Minibinder design against a Flavobacteriales peptidase M48 domain

This site on the peptidase M48 domain-containing protein from a Flavobacteriales bacterium mixes a largely nonpolar helix with aromatic and positively charged side chains. A binder has to cover the greasy surface without stranding those charges away from water. All structures and outcomes here are model predictions, and experiments might show otherwise.

Target sequence: MRLLEADGRLTHATRLLLGAASGVPDTLLALAQVRPKEQNWLRFPWYPTAQGGGAFVLGHRIYVHRRFLRPGDGRALLLMLAHEVGHLPHAAPFGFGAVGRARFVLWAAGHYLMSALRHGRHAHRRARIEQEAERGRWVLSKLIHDTPTDPPEQQLHTAETMRQWLLRHEASIRALHRAYPGWRA

Starting binder, with 68 residues in three helices and their loops: NMMIEMSKTAIEDLQESPIPEREKELAQKLIVFHRASIKFIQTGSPDDFANVIRAAKEAQKVIQRLNS

Co-folded model of the target and the binder:
């Protein structure tokens, strides 16, 4: 199962799956570039999973903990990317240059601060931008759970095998988007 | 802390990238904002929070001038 090209771009099959799960336009997914962050969020050798699950988007770049890029963690990476690509529409209005990326962080920080003032300890989970991004991960997680004998990661061979998988599950995908509890668009 | 890493990455990008002349003032205000943000996250001090707010307002003033 290969999710990324050598340069960190998403493979075409991966873009098809994540686009269906997240609703993010392919024009943004095609620009996305996954990069390892050398200094990860770890503080100790026995790094907690919740801390190591972190990734972030700046412009078209998706910075991920290096461990998710190891060959055996394909499902974990896929689910994490399903969330993180949901931030591409949030970042795109600021542009993909260095100033735009820095402005996006200012905007995101304001969003998290306002959420903290309204929601306290639930601030990150309740932030509108996180709820909008989580749709992709939630939909994909449900699709994986609901297809134990026909899982989507087995269809990542080519764009065509993924297109056929998406056609087979089209009604289920639509139903999951209607059922998503964290975002009402 | 993810917010510290995002701010550090933004500062590195601003320092290592060619910045259009029109945006150089905004780039400097954003560096100040991100440095203040890192310091506040590290200290939690009310004075450091006030500096974050001040720096954010300065960056927004420049954004408004560039958009007008």
């Amino acid at each position: 199962m290969r999710l990324l090209e050598a340069d960190g771009r998403l493979t075409h099959a991966t873009r098809l799956l994540l686009g269906a799960a997240s609703g993010v336009p392919d024009t943004l997914l095609a620009l996305a570039q996954v990069r390892p962050k050398e200094q990860n969020w770890l503080r100790f050798p026995w790094y907690p999973t919740a801390q190591g699950g972190g990734a972030f988007v700046l412009g078209h770049r998706i910075y991920v903990h290096r461990r998710f890029l190891r060959p055996g963690d394909g499902r974990a990476l896929l689910l994490m990317l399903a969330h993180e690509v949901g931030h591409l529409p949030h970042a795109a209005p600021f542009g993909f240059g260095a100033v735009g990326r820095a402005r996006f962080v200012l905007w995101a920080a304001g969003h998290y601060l306002m959420s903290a003032l309204r929601h306290g300890r639930h601030a990150h989970r309740r932030a509108r931008i996180e709820q909008e991004a989580e749709r992709g991960r939630w939909v994909l997680s449900k699709l994986i759970h609901d297809t134990p004998t026909d899982p989507p990661e087995q269809q990542l061979h080519t764009a065509e095998t993924m297109r056929q998988w998406l056609l087979r599950h089209e009604a289920s995908i639509r139903a999951l988007h209607r059922a998503y509890p964290g975002w009402r668009a | 802390n993810m917010m510290i890493e995002m701010s550090k990455t933004a500062i590195e990008d601003l320092q290592e990238s060619p910045i259009p002349e029109r945006e150089k003032e905004l780039a400097q205000k954003l560096i100040v904002f991100h440095r203040a943000s890192i310091k506040f996250i590290q200290t939690g001090s009310p004075d450091d929070f006030a500096n974050v707010i001040r720096a954010a307002k300065e960056a927004q003033k420049v954004i408004q001038r560039l958009n007008s």

The starting binder is the first lead, and edits always refer to binder residues. The first design is N1→M/S17→E/A50→K. Loop residue S17 only grazes target A98 and R101, while N1 and A50 have no steady partners. If these edits go ahead, the current lead is predicted to be outperformed, so all three are kept. E17 forms salt bridges with target R61 and R101, M1 rests on target Y112, and K50 stays free. Charge pairing is a plausible source of the gain, though no edit is isolated.

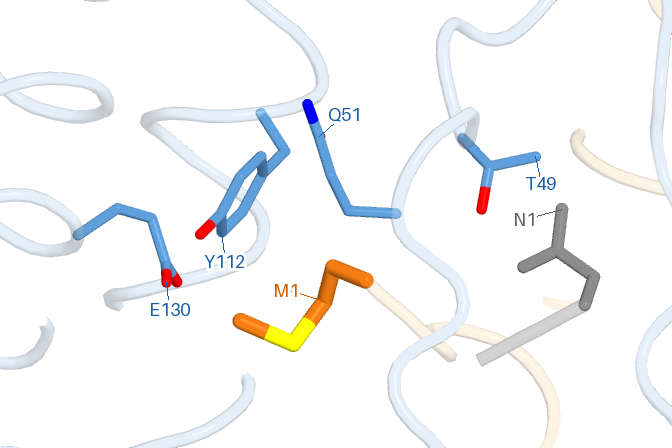
N1→M near target Q51 and Y112, with the old binder laid onto the new pose, the old side chain gray, the new one orange and target residues blue. Throughout, dashed lines are the polar contacts of just the one model drawn; only those that persist from model to model count as bonds in the text.

E17→D shortens the acid that pairs with target R61 and R101. This change sharply decreases predicted affinity, and no reliable binding pose emerges. Aspartate may lack the reach, but serine here allows docking without either bridge, so lost pairing cannot be the whole explanation.

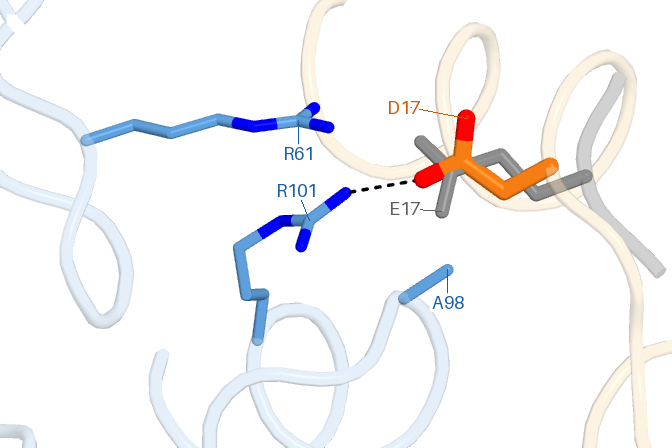
E17→D beside target R61, A98 and R101.

A10→S/D13→N/E23→L/F33→Y alters residues touching, respectively, target A102, the R61 and R101 pair, V99, and L106 with A109. Next to the current lead, this variant is expected to bind far worse. It cannot be placed with confidence. Neutralizing D13 is a likely cause, though the other edits may contribute.

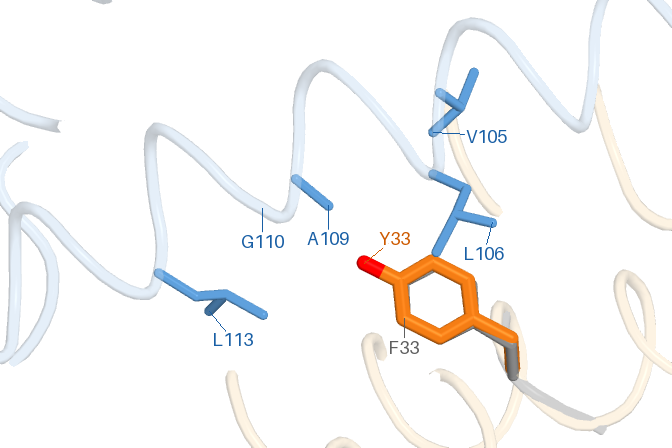
F33→Y, laid onto the earlier pose, near target L106, A109 and L113.

D13→M replaces the first-helix aspartate that bridges target R61 and R101. If it goes ahead, the current lead is predicted to remain much the better binder. No dependable pose is found. Methionine cannot balance the arginines, which suggests that the charge at this position matters.

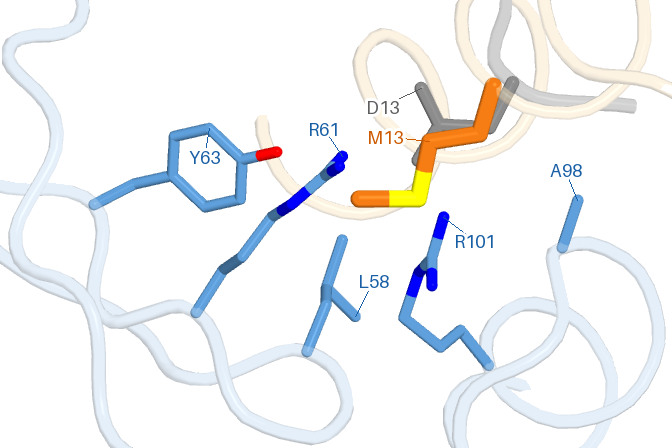
D13→M among target R61, Y63 and R101.

K8→E reverses a first-helix charge that has no lasting target contact. The change increases computed affinity and is carried forward. E8 has no steady partner in this model either, so contacts do not explain the gain. An acid may simply suit the positive charge of the site better.

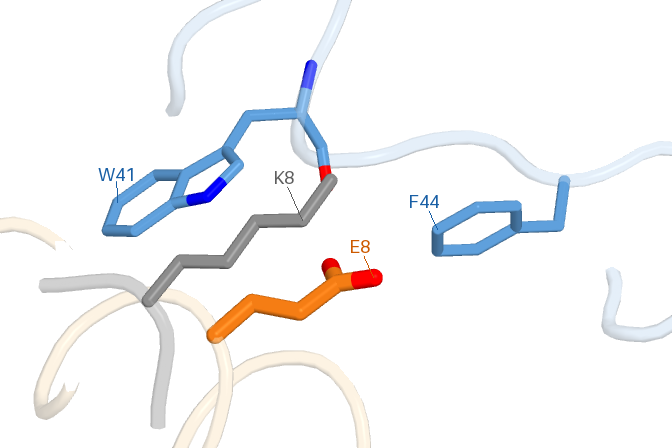
K8→E near target W41 and F44.

M1→N/E17→S/H34→L restores two starting residues and edits the second helix. M1 brushes target Y112 and H124, E17 bridges the arginine pair, and H34 touches target V105 while hydrogen bonding to the backbone of target A102. Next to the current lead, the variant is modelled to bind about equally well, and it is not adopted. N1 meets target Y47, S17 loses the bridges, and L34 retains only the V105 contact. Gains and losses may cancel.

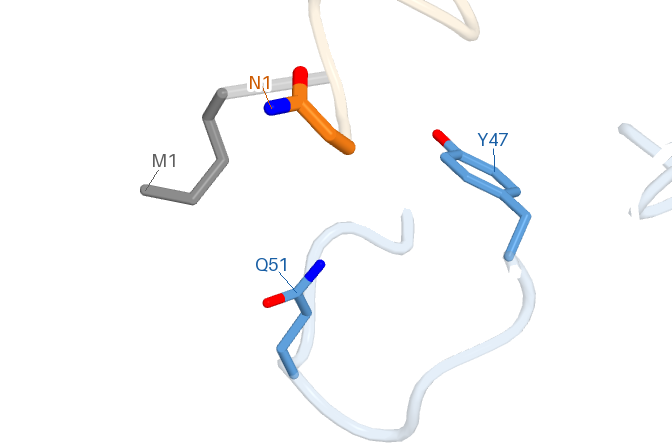
M1→N near target Y47 and Q51, with the old binder laid onto the new pose.

M3→L changes a first-helix residue lying against target A109 and Y112. With this edit, the current lead is predicted to be roughly matched, and M3 stays. Leucine reaches only A109, suggesting that the Y112 contact from this position is dispensable.

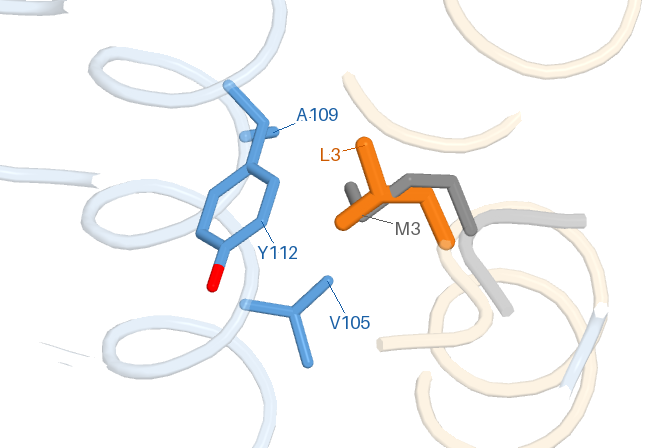
M3→L beside target V105, A109 and Y112.

In M1→Q/E5→Y/M6→I/E8→V, the old E5 touches target F56, and M6 nestles among target F56, F104 and V105. M1 makes only glancing contact and E8 nothing steady. Together the edits greatly decrease predicted affinity. Y5 adds contacts with target K37 and Y47, and V8 meets target F44, but I6 no longer reaches F104. The added contacts may not repay the loss of two acids and a flexible methionine.

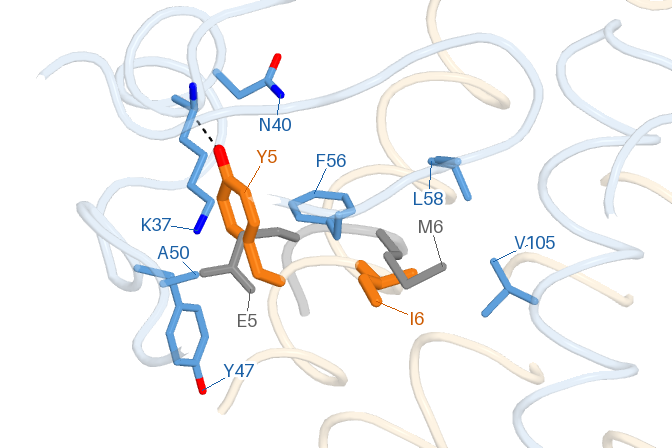
E5→Y and M6→I near target K37, Y47, F56 and V105.

M2→W/S7→V/D13→W/F49→Y enlarges four side chains. M2 lies on target F56, S7 skims target V105, D13 holds the arginine pair, and F49 meets target L113. Against the current lead, this design is expected to bind far worse. It has no credible pose, which fits the loss of D13, though crowding elsewhere could also matter.

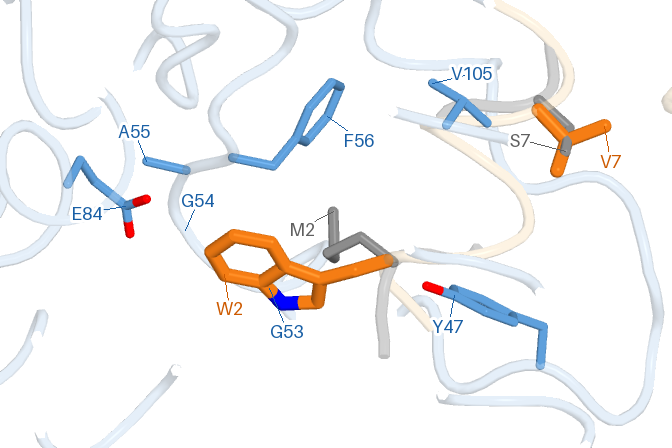
M2→W and S7→V near target Y47, F56 and V105.

E8→I/D13→W/E23→W replaces an unpartnered acid, the acid bridging target R61 and R101, and one resting on target V99. If these edits go ahead, the current lead is predicted to stay far ahead. The variant has no settled placement, plausibly because it sheds so much negative charge at a basic site.

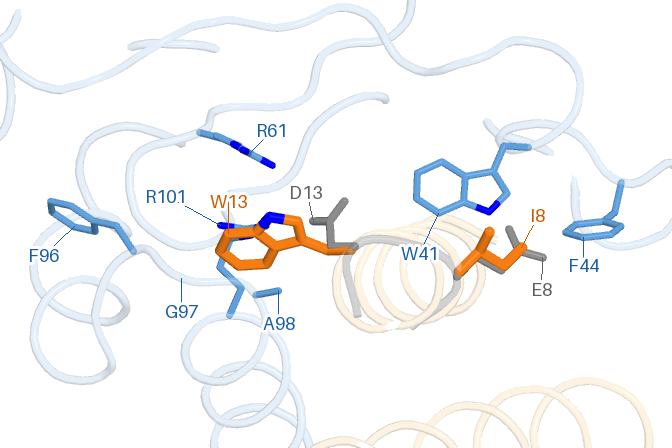
D13→W and E8→I, laid onto the earlier pose, near target F44, R61 and R101.

E5→D shortens a first-helix side chain that leans on target F56. The change decreases modelled affinity. D5 still touches F56 and adds a hydrogen bond to target Q39, so the contacts leave the loss unexplained. Aspartate's weaker preference for helices is one possibility.

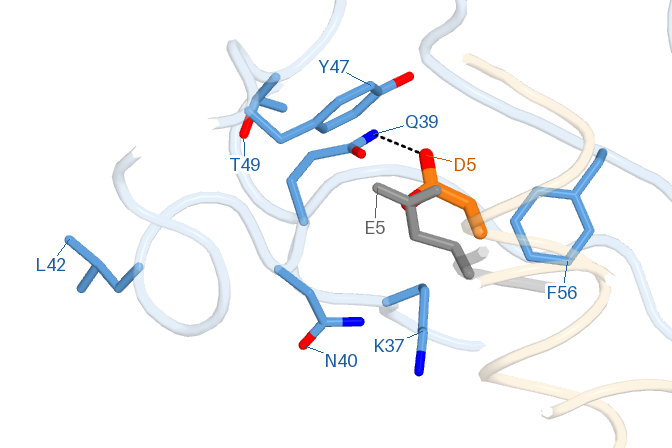
E5→D near target K37, Q39 and F56.

F33→L removes a second-helix ring that sits against target L106. Next to the current lead, the variant is predicted to bind about as well, and F33 stays. Leucine keeps the L106 contact, so nonpolar bulk seems to be enough here.

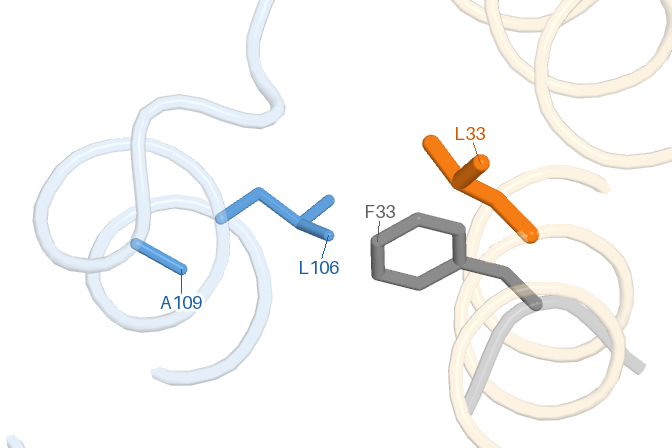
F33→L beside target L106 and A109.

In M3→I/E5→M/E12→F/F49→V, the old M3 touches target A109 and Y112, E5 target F56, and F49 target L113, while E12 is free. With these edits, the current lead is expected to be the better binder by a wide margin. No trustworthy pose is available to show why. Losing two acids and adding β-branched residues to helices could both hurt.

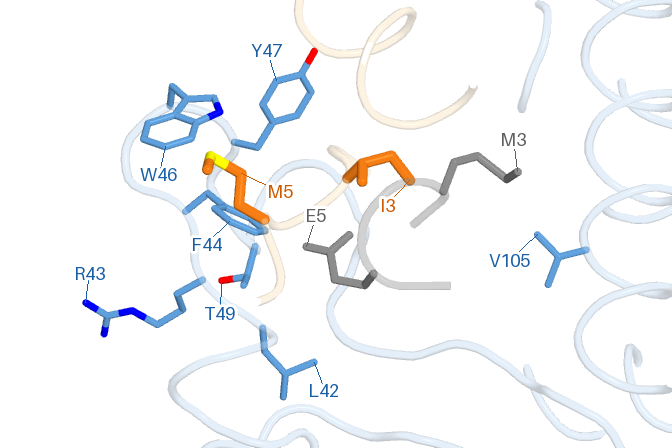
M3→I and E5→M, laid onto the earlier pose, near target F44, W46 and Y47.

M1→R/E8→N/T9→S/I63→N edits two largely unengaged residues along with T9, which contacts target F56, L58 and Y63, and I63, which contacts target R103. The combination sharply lowers computed affinity and leaves the pose uncertain. Serine lacks the methyl group that may help T9 fit against the target's strands, but its effect cannot be separated from the others.

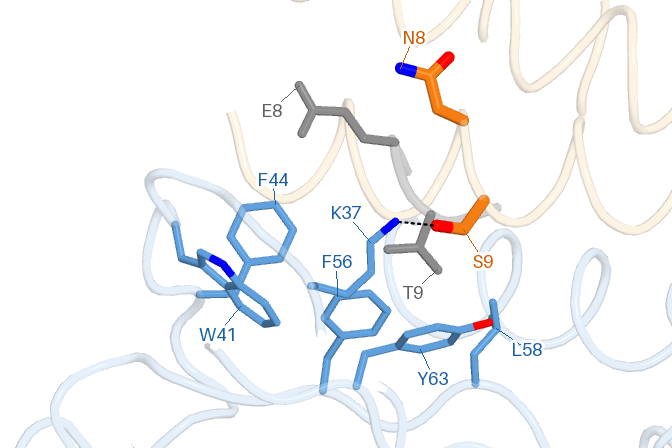
T9→S and E8→N near target K37, F56, L58 and Y63.

H34→M/R54→K/K57→V/S68→N includes just one interface residue, H34, which bonds to the backbone of target A102 and touches target V105. Next to the current lead, this variant is predicted to bind better, and all four edits are kept. M34 trades the hydrogen bond for packing against both residues. Binder M3, F33 and I41 also gain contacts with target A108, A109 and L113, respectively. A flexible nonpolar chain probably suits this helix face, although the other edits may share the credit.

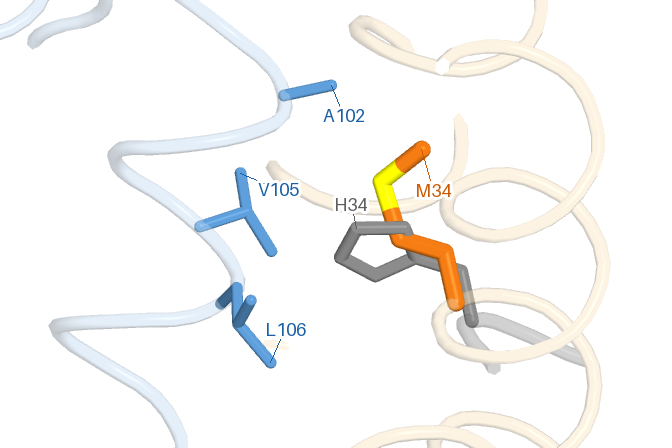
H34→M beside target A102, V105 and L106.

A10→R/L26→A/F40→V changes residues touching target A102, target V99 and R103, and target L117, respectively. If it goes ahead, the current lead is predicted to remain far stronger. No convincing pose results. Arginine probably crowds a tight spot near positive charges, while the smaller residues would cover less surface.

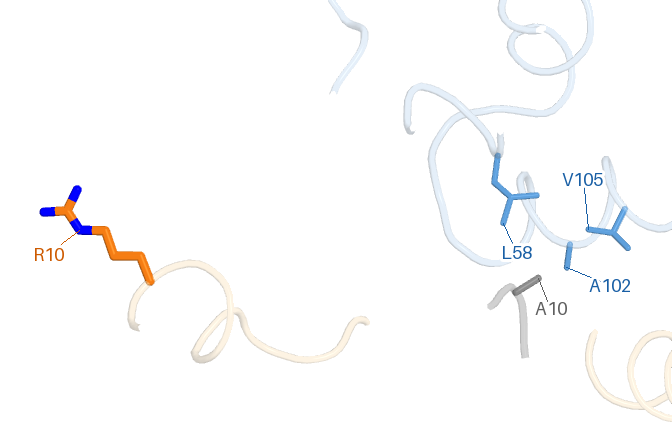
A10→R, laid onto the earlier pose, near target L58, A102 and V105.

E8→K/E17→S/M34→H restores three starting residues. In the current lead, E8 now pairs with target R43, E17 bridges the arginine pair, and M34 covers target A102 and V105. The change greatly decreases predicted affinity. The salt bridges from both positions vanish, while H34 regains its backbone hydrogen bond. This supports the three replaced residues as a group without ranking them.

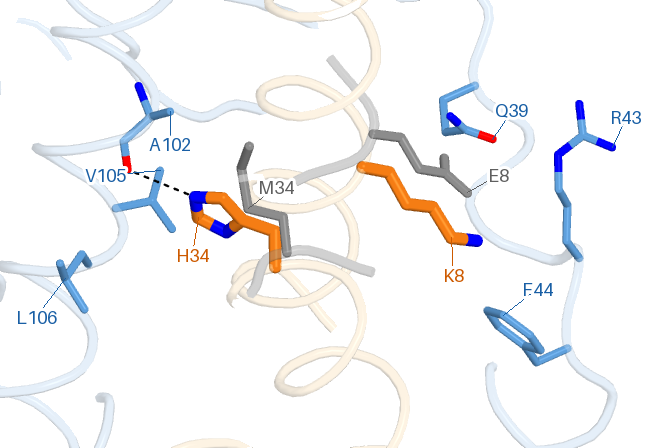
M34→H and E8→K near target R43, A102 and V105.

In E5→W/M6→L/Q42→L, the old E5 lies on target W41 and F56, M6 among target F56, L58, F104 and V105, and Q42 on target F44. Compared with the current lead, the variant is modelled to bind far worse. W5 retains only F56, and both leucines make merely glancing contact. Emptying the space that M6 filled is a likely contributor.

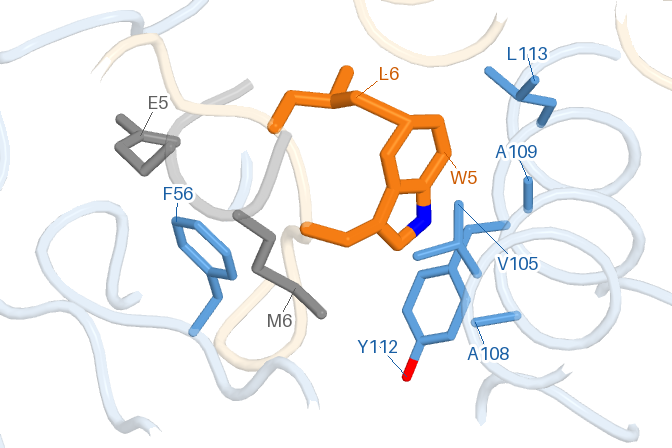
E5→W and M6→L near target F56, V105 and Y112, with the old binder laid onto the new pose.

The best design overall carries N1→M/K8→E/S17→E/H34→M/A50→K/R54→K/K57→V/S68→N. It is predicted to bind far better than the start, with a confidently modelled interface.

Final sequence: MMMIEMSETAIEDLQEEPIPEREKELAQKLIVFMRASIKFIQTGSPDDFKNVIKAAVEAQKVIQRLNN

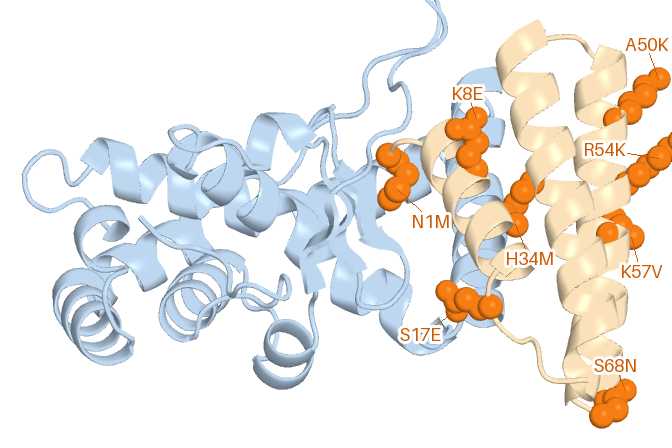
The final complex, with the target pale blue, the binder pale orange and side chains that differ from the start as orange spheres.

The predictions favor a nonpolar binding face bordered by acids. Binder D13 and E17 pair with target R61 and R101, E8 with target R43, and E12 with target K37. Single edits support aspartate over methionine at 13, glutamate over lysine at 8, and glutamate over aspartate at 5 and 17.

On the nonpolar face, they favor a flexible M6 and a compact T9 against target F56 and L58, a small A10 opposite target A102, and hydrophobic L14, L26, L30 and M34 along the target helix. That guidance rests on contacts and combined edits, so it is less certain. Binder positions 3 and 33 accept leucine. The changes to avoid, by these predictions, are removing the charge at 13, shortening E5 or E17 to aspartate and, more tentatively, branching at 6, adding bulk at 10 or exchanging the bordering acids for hydrophobic residues.